# Mutating a helical minibinder against a PC4-like domain

The target was a protein from Planctomycetota annotated as containing a transcriptional coactivator p15 (PC4) C-terminal domain; the sequence used may be just one domain of it. Its binding site lay mostly on beta strands, together with the amino terminus and a short stretch of loop.

Target sequence: MKPVHVIRLRGITASVFANIAETKNGDVTFHKVSMQRTYKDGSEFKTTSTFGRDDLPIVRLLTDRAWQFILDTEATRGREENSAE

Starting minibinder, 92 residues: GLNDFEKFMLSMSVREKLDYAKELVEEGEDEYILMLVIASKDFKETEDAEIKKEAAKVFREAAELEADDEEMSEYLERKAEELEELAEELEQ

Predicted complex (target, then binder):
Amino acid sequence: MKPVHVIRLRGITASVFANIAETKNGDVTFHKVSMQRTYKDGSEFKTTSTFGRDDLPIVRLLTDRAWQFILDTEATRGREENSAE
Amino acid sequence: GLNDFEKFMLSMSVREKLDYAKELVEEGEDEYILMLVIASKDFKETEDAEIKKEAAKVFREAAELEADDEEMSEYLERKAEELEELAEELEQ
């Protein structure tokens, strides 16, 4: 399942994924975020899920934007589901 | 267990990874770099020469988008050349 939203800055990517949990009262959608960093190693580029000290300001910015996206998305979905009655 | 990014990557065939990367490059979506870097191994390993040739074109198109980043652009061009050579070897 593709990410529903992706935010990238200076080689760091925050990917937002929608997940569905089955409950007794129906399905609930929730979101999770995966973070990756692309870096150069010699003549190759590689990816990692780990971050150094100087990456952390960017990680902070991207997680804040991903969080805001998730809050907005879940609020809109909740309104649509309630309106379907 | 696997995180959602790992599940997403594992859920795609090599053809599906190529098609997704093509879409990202055509739309100018910045995550094409992440996708191409990760999928480059799959493109090298496939026995399908057409996929290699198509992937090489995607890498060259991405290199043009990255013209202002010389290191990234040269990496993308080199990957395209590698795939073209491998495709020729398969078509012997």
């Amino acid at each position: 399942m593709k990410p529903v939203h992706v935010i990238r800055l200076r080689g760091i990517t925050a990917s937002v994924f929608a997940n569905i949990a089955e409950t007794k009262n129906g399905d609930v959608t929730f979101h999770k975020v995966s973070m990756q960093r692309t870096y150069k190693d010699g003549s190759e580029f590689k990816t990692t899920s780990t971050f150094g000290r100087d990456d952390l300001p960017i990680v902070r910015l991207l997680t804040d934007r991903a969080w805001q996206f998730i809050l907005d998305t879940e609020a809109t979905r909740g309104r649509e589901e309630n309106s379907a009655e | 267990g696997l995180n959602d990014f790992e599940k997403f990557m594992l859920s795609m065939s090599v053809r599906e990874k190529l098609d997704y990367a093509k879409e990202l490059v055509e739309e100018g979506e910045d995550e094409y770099i992440l996708m191409l870097v990760i999928a480059s191994k799959d493109f090298k390993e496939t026995e399908d020469a057409e996929i290699k040739k198509e992937a090489a074109k995607v890498f060259r198109e991405a290199a043009e988008l990255e013209a202002d980043d010389e290191e990234m652009s040269e990496y993308l061009e080199r990957k395209a050349e590698e795939l073209e050579e491998l495709a020729e070897e398969l078509e012997q």

Initially, the binder's helices 1 and 2 covered the target's first residues, with helix 1 also reaching target Phe17. Helix 3 lay across the strands, and helix 5 met target Lys40 and Ser43 to Phe45.

All structures and effects described here came from computation, not from experiment. Each candidate was made from, and compared with, the best design so far, called the incumbent.

## Candidate 1

Mutating binder glutamate 31 to phenylalanine improved the modelled interface. In helix 3, the glutamate had touched only target Val6, whereas the ring reached Pro3 as well. Both are nonpolar, so an aromatic side chain probably suited them better than a carboxylate. This became the incumbent.

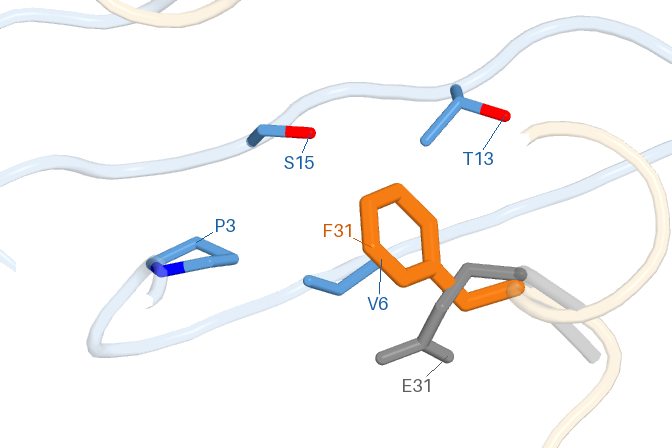
Glutamate 31 to phenylalanine near target Pro3, Val6, Thr13 and Ser15, with the old side chain gray, the new one orange and target residues blue. Throughout, dashed lines are the polar contacts of just the one model drawn; the text counts only contacts that most of the models share.

## Candidate 2

With binder phenylalanine 8 changed to tyrosine and isoleucine 38 to leucine, predicted binding was far weaker. Phe8 in helix 1 had nestled against target Met1, Lys2, Pro3 and Phe17, while Ile38 in helix 3 touched Thr47. The new complex could not be modelled reliably, and neither mutation could be singled out.

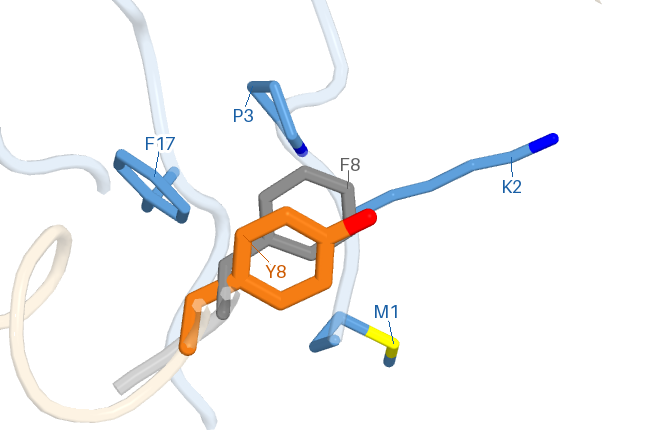
Phenylalanine 8 to tyrosine, with target Met1, Lys2, Pro3 and Phe17.

## Candidate 3

Binder valine 37 to glutamate made the modelled interface deteriorate sharply. The valine, in helix 3, had rested against target Phe45 and Lys46, and the mutant found no dependable binding position. Partly burying a charge beside an aromatic ring was a plausible cost.

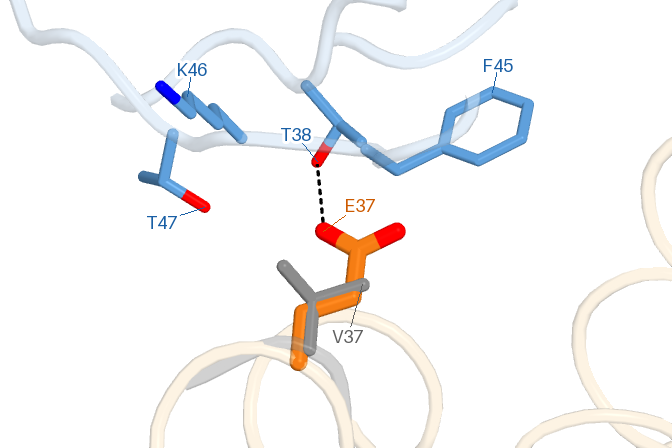
Valine 37 to glutamate, with target Thr38, Phe45, Lys46 and Thr47.

## Candidate 4

Changing binder valine 37 to asparagine gave much weaker predicted binding. The amide still touched target Phe45 and formed hydrogen bonds to its backbone and to Thr47, but the Lys46 contact disappeared. Polar groups give up bonds to water on burial, so the new bonds may not have repaid the lost nonpolar packing.

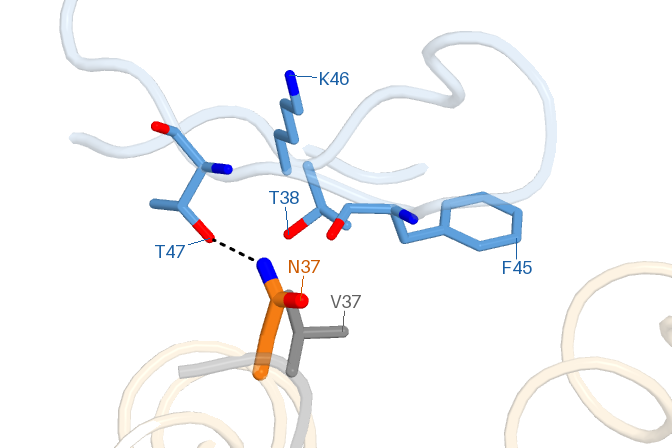
Valine 37 to asparagine, with target Thr38, Phe45, Lys46 and Thr47.

## Candidate 5

Binder glutamate 23 to isoleucine, together with phenylalanine 31 to isoleucine, left the modelled interface far worse. Position 23 in helix 2 lost its salt bridge to target Lys2, and Ile31 kept Val6 but no longer reached Pro3. Either loss could have mattered, and a new backbone hydrogen bond between binder Asp30 and target Arg8 did not compensate.

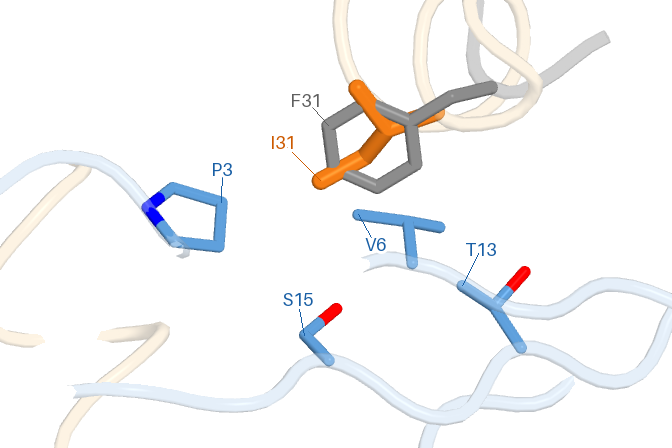
Phenylalanine 31 to isoleucine, with target Pro3, Val6, Thr13 and Ser15.

## Candidate 6

Replacing binder leucine 34 with tyrosine weakened predicted binding greatly. From helix 3, the leucine had fitted among target Thr13, Gln36 and Thr47. No trustworthy arrangement emerged for the mutant, perhaps because a longer, rigid ring could not occupy that space.

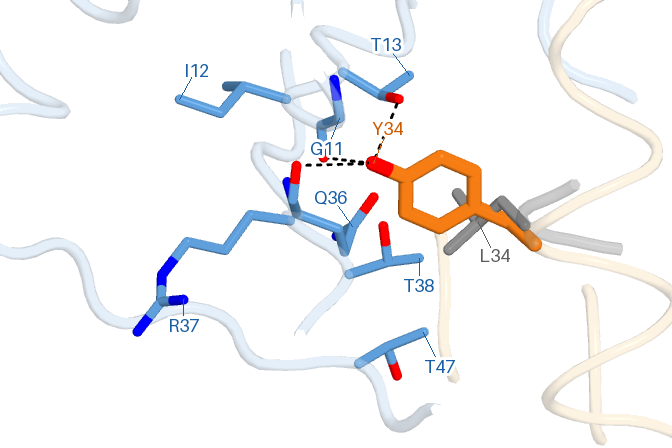
Leucine 34 to tyrosine, with target Gly11, Ile12, Thr13, Gln36, Arg37, Thr38 and Thr47.

## Candidate 7

Binder glutamate 71 to aspartate and tyrosine 75 to tryptophan, both in helix 5, were together predicted to tighten binding. The shorter Asp71 kept the salt bridge to target Lys40 and now also lay against that residue and Phe45. Trp75 preserved the contacts with target Glu44 and Phe45, adding a hydrogen bond to Glu44, while binder Val37 reached target Thr47. Both mutations entered the incumbent, their separate contributions unresolved.

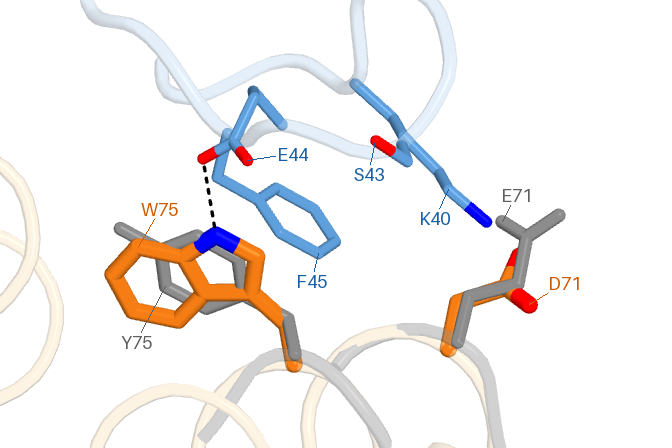
Tyrosine 75 to tryptophan and glutamate 71 to aspartate, with target Lys40, Ser43, Glu44 and Phe45.

## Candidate 8

When binder tryptophan 75 was changed to valine, the modelled interface deteriorated badly. Valine touched target Phe45 but not Glu44. Nearby, binder Asp71 lost Phe45 and binder Arg78 lost its hydrogen bond to the backbone of target Ser43. A large ring probably helped seat helix 5, and new salt bridges from binder Asp30 and Glu66 to target Arg8 were no substitute.

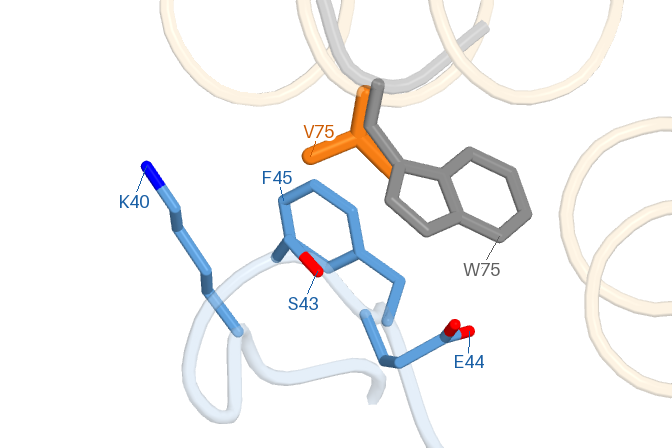
Tryptophan 75 to valine, with target Lys40, Ser43, Glu44 and Phe45.

## Candidate 9

Binder aspartate 4 to arginine left predicted binding essentially unchanged. This helix 1 position still touched target Phe17 and hydrogen-bonded to Asn19, but lost its salt bridge to Lys32. Tolerance of a charge reversal suggested that the bridge contributed little. The incumbent kept Asp4.

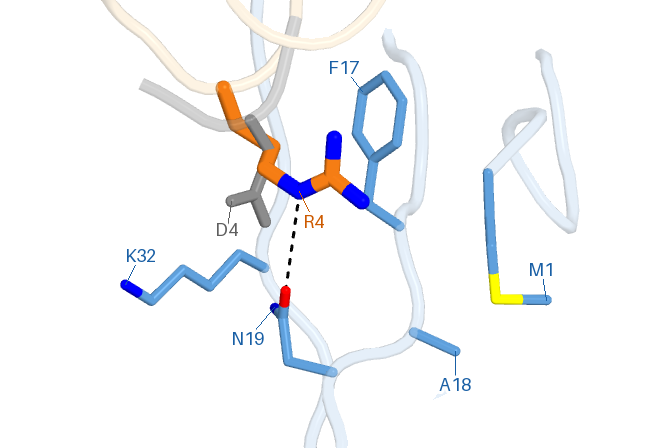
Aspartate 4 to arginine, with target Met1, Phe17, Ala18, Asn19 and Lys32.

## Candidate 10

Combining binder phenylalanine 8 to methionine with phenylalanine 31 to glutamine produced a far poorer modelled interface. Met8 retained target Met1 and Lys2 but lost Pro3 and Phe17. Gln31 kept Val6 and hydrogen-bonded to Ser15, but lost Pro3 and Thr13, which the ring had also been touching. Removing both rings from target Pro3 offered a likely explanation, though the blame could not be divided.

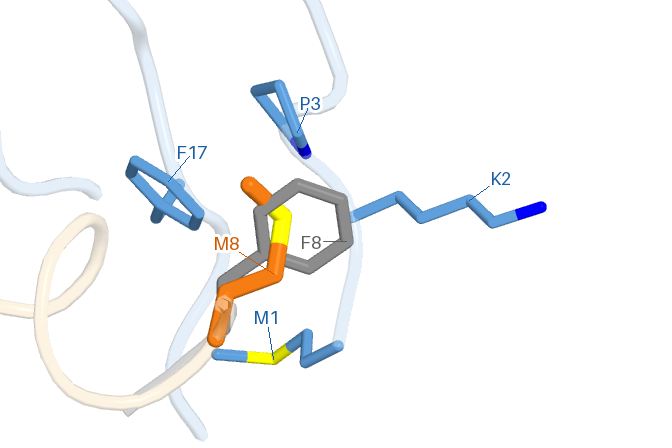
Phenylalanine 8 to methionine, with target Met1, Lys2, Pro3 and Phe17.

## Candidate 11

Binder valine 37 to glutamate, tried on the updated incumbent, was predicted to bind far more weakly. This time the glutamate could be placed, against target Phe45 and Lys46 and hydrogen-bonded to Thr47. However, binder Ile38 lost target Thr47 and binder Asp71 lost target Phe45. As with asparagine, a hydrogen bond seemed a poor trade for a nonpolar fit.

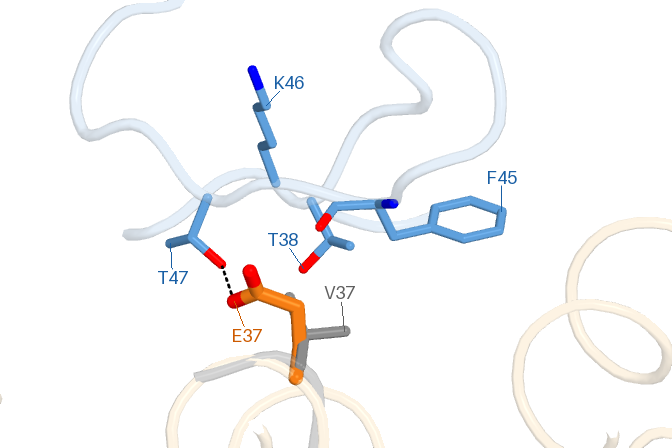
Valine 37 to glutamate, with target Thr38, Phe45, Lys46 and Thr47.

## Candidate 12

Reverting binder tryptophan 75 to tyrosine made little difference to the modelled interface. Tyrosine covered target Glu44 and Phe45 without the hydrogen bond, and binder Val37 lost target Thr47. Either ring apparently served, which hinted that Asp71 had contributed to the gain in candidate 7. Trp75 stayed in the incumbent.

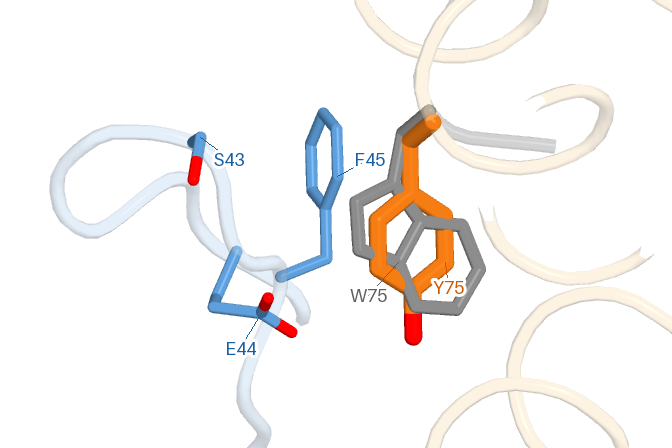
Tryptophan 75 to tyrosine, with target Ser43, Glu44 and Phe45.

## Candidate 13

On its own, binder phenylalanine 8 to tyrosine sharply weakened predicted binding. The contacts did not explain this: the ring still met target Met1, Lys2, Pro3 and Phe17, and binder Asp30 and Glu66 gained salt bridges to target Arg8. Burial of an unpartnered hydroxyl was one possibility. This mutation might also have sufficed to cause the decline in candidate 2.

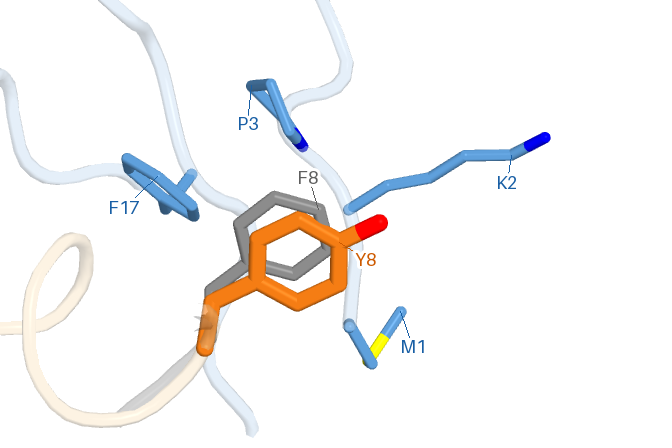
Phenylalanine 8 to tyrosine, with target Met1, Lys2, Pro3 and Phe17.

## Candidate 14

After binder tyrosine 20 was mutated to methionine, the modelled interface held about level. Both side chains lay against target Lys2, so this helix 2 position did not seem to need a ring. Elsewhere, salt bridges to target Arg8 appeared, while packing against target Thr13 and Lys40 thinned. The incumbent was retained.

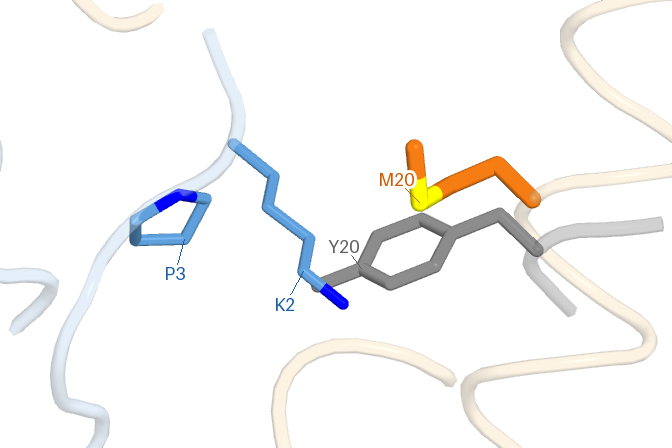
Tyrosine 20 to methionine, with target Lys2 and Pro3.

## Candidate 15

Binder isoleucine 33 to tyrosine plus valine 37 to tryptophan was predicted to bind much more weakly. Ile33 had touched target Arg8, and Val37 had touched Phe45, Lys46 and Thr47. The double mutant could not be docked with confidence. Bulky rings a turn apart may have crowded helix 3 off the strands, but neither was tested alone.

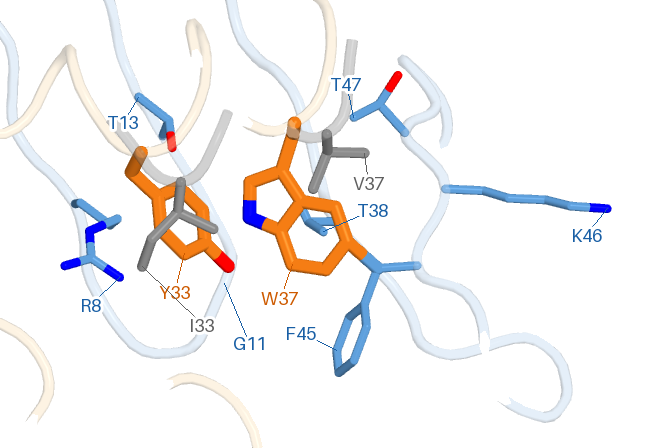
Valine 37 to tryptophan and isoleucine 33 to tyrosine, with target Arg8, Gly11, Thr13, Thr38, Phe45, Lys46 and Thr47.

## Candidate 16

Mutating binder glutamate 29 to asparagine improved the modelled interface greatly. In the loop before helix 3, the glutamate had made no consistent target contact, and the asparagine only grazed target Val6, too little to explain the effect.

Other contacts shifted: binder Asp30 gained a salt bridge to target Arg8, Phe31 traded target Thr13 for Ser15, and Ile33 reached target Thr38. Meanwhile, binder Leu34 lost target Thr47 and Asp71 lost target Phe45. Asparagine may have altered the loop's shape, or removed repulsion among the binder's acidic residues, letting helix 3 settle differently. This became the incumbent.

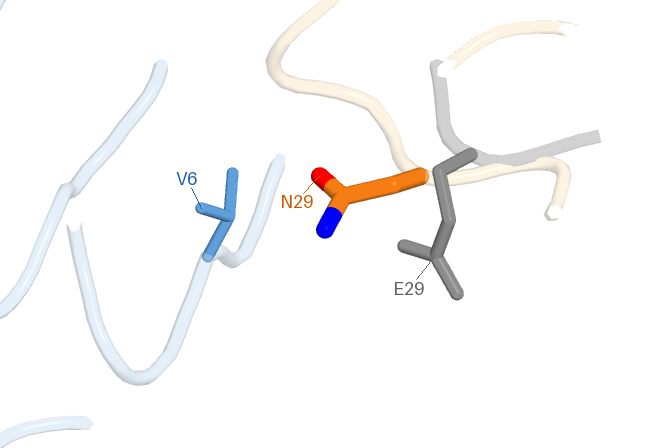
Glutamate 29 to asparagine, with target Val6.

## Candidate 17

Binder arginine 78 to serine had no appreciable effect on predicted binding. Serine gave up both the hydrogen bond to the backbone of target Ser43 and the salt bridge to Glu44. These helix 5 contacts may have been worth little because water competes well for polar groups at an interface's edge. The incumbent kept Arg78.

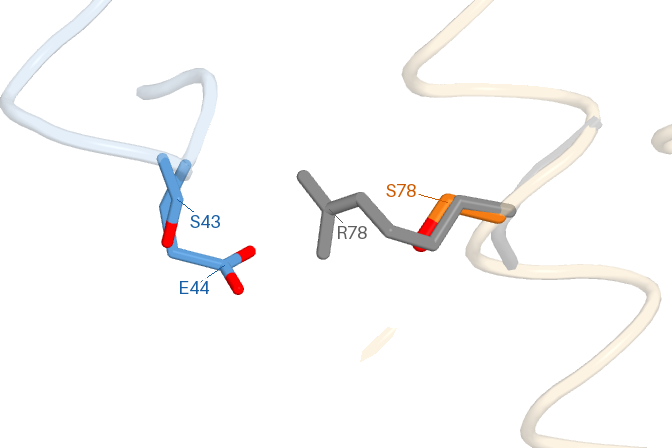
Arginine 78 to serine, with target Ser43 and Glu44.

## Candidate 18

With binder isoleucine 33 changed to alanine and valine 37 to glutamine, the modelled interface deteriorated severely. Ala33 kept target Arg8 but lost Thr38. Gln37 touched target Phe45 and Lys46 and hydrogen-bonded to the Phe45 backbone, yet both it and binder Ile38 lost Thr47. This resembled the other polar replacements at position 37, although the alanine may have shared responsibility.

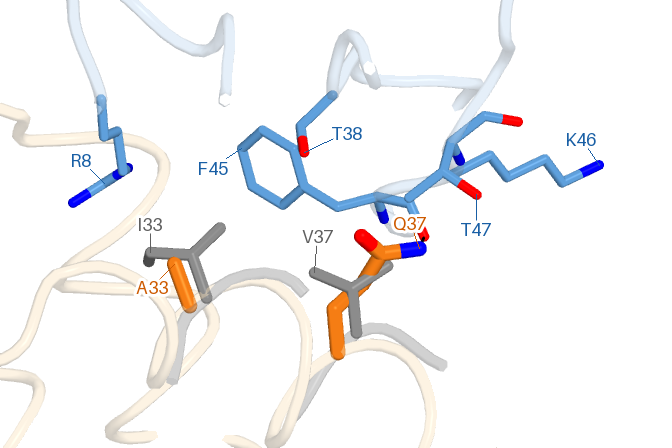
Valine 37 to glutamine and isoleucine 33 to alanine, with target Arg8, Thr38, Phe45, Lys46 and Thr47.

## Candidate 19

Binder valine 37 to isoleucine was predicted to bind about as tightly as the incumbent. Isoleucine kept target Phe45, Lys46 and Thr47 and picked up Thr38, which binder Ile33 lost. Being branched and nonpolar like valine, it apparently fitted without adding anything overall. Val37 was retained.

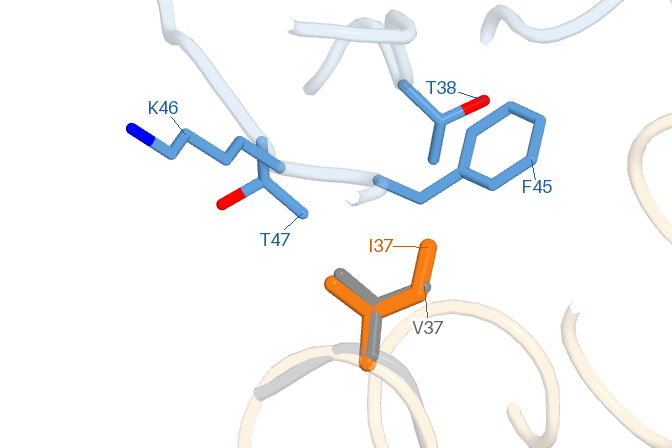
Valine 37 to isoleucine, with target Thr38, Phe45, Lys46 and Thr47.

## The best design

Candidate 16 finished on top, with a confidently modelled interface and far tighter predicted binding than the starting design. It carried glutamate 29 to asparagine, glutamate 31 to phenylalanine, glutamate 71 to aspartate and tyrosine 75 to tryptophan.

Final sequence: GLNDFEKFMLSMSVREKLDYAKELVEEGNDFYILMLVIASKDFKETEDAEIKKEAAKVFREAAELEADDEDMSEWLERKAEELEELAEELEQ

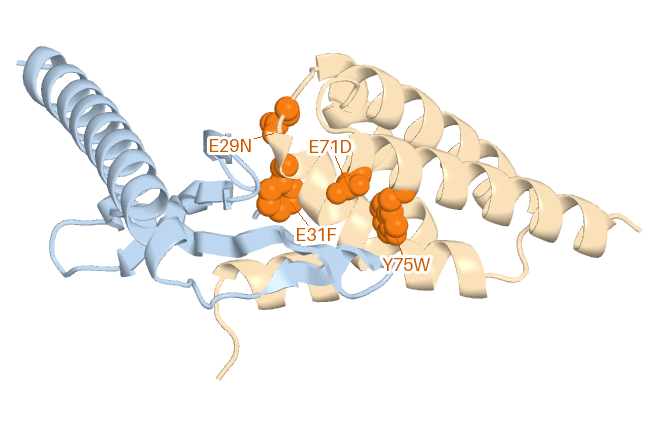
The whole final complex, with the target pale blue, the binder pale orange and side chains that differ from the start as orange spheres.

## What this target wants from a binder

The predictions favored well-fitted nonpolar side chains at the main contact points. On the binder, that meant phenylalanine at 8 and 31 around target Pro3, with the first also meeting Phe17 and the second Val6. It also meant leucine at 34 against target Thr13 and Gln36, valine or isoleucine at 37 against target Phe45 to Thr47, and tryptophan or tyrosine at 75 over target Glu44 and Phe45.

They also favored asparagine over glutamate at binder position 29, probably for indirect reasons, and more tentatively aspartate at 71 beside target Lys40. Binder positions 4, 20 and 78 each tolerated the replacement tried.

The predictions argued against tyrosine at binder positions 8 or 34, valine at 75, and polar or charged side chains at 37. Enlarging 33 and 37 together also fared poorly. In these models, added hydrogen bonds and salt bridges did not make up for disturbing the nonpolar fit.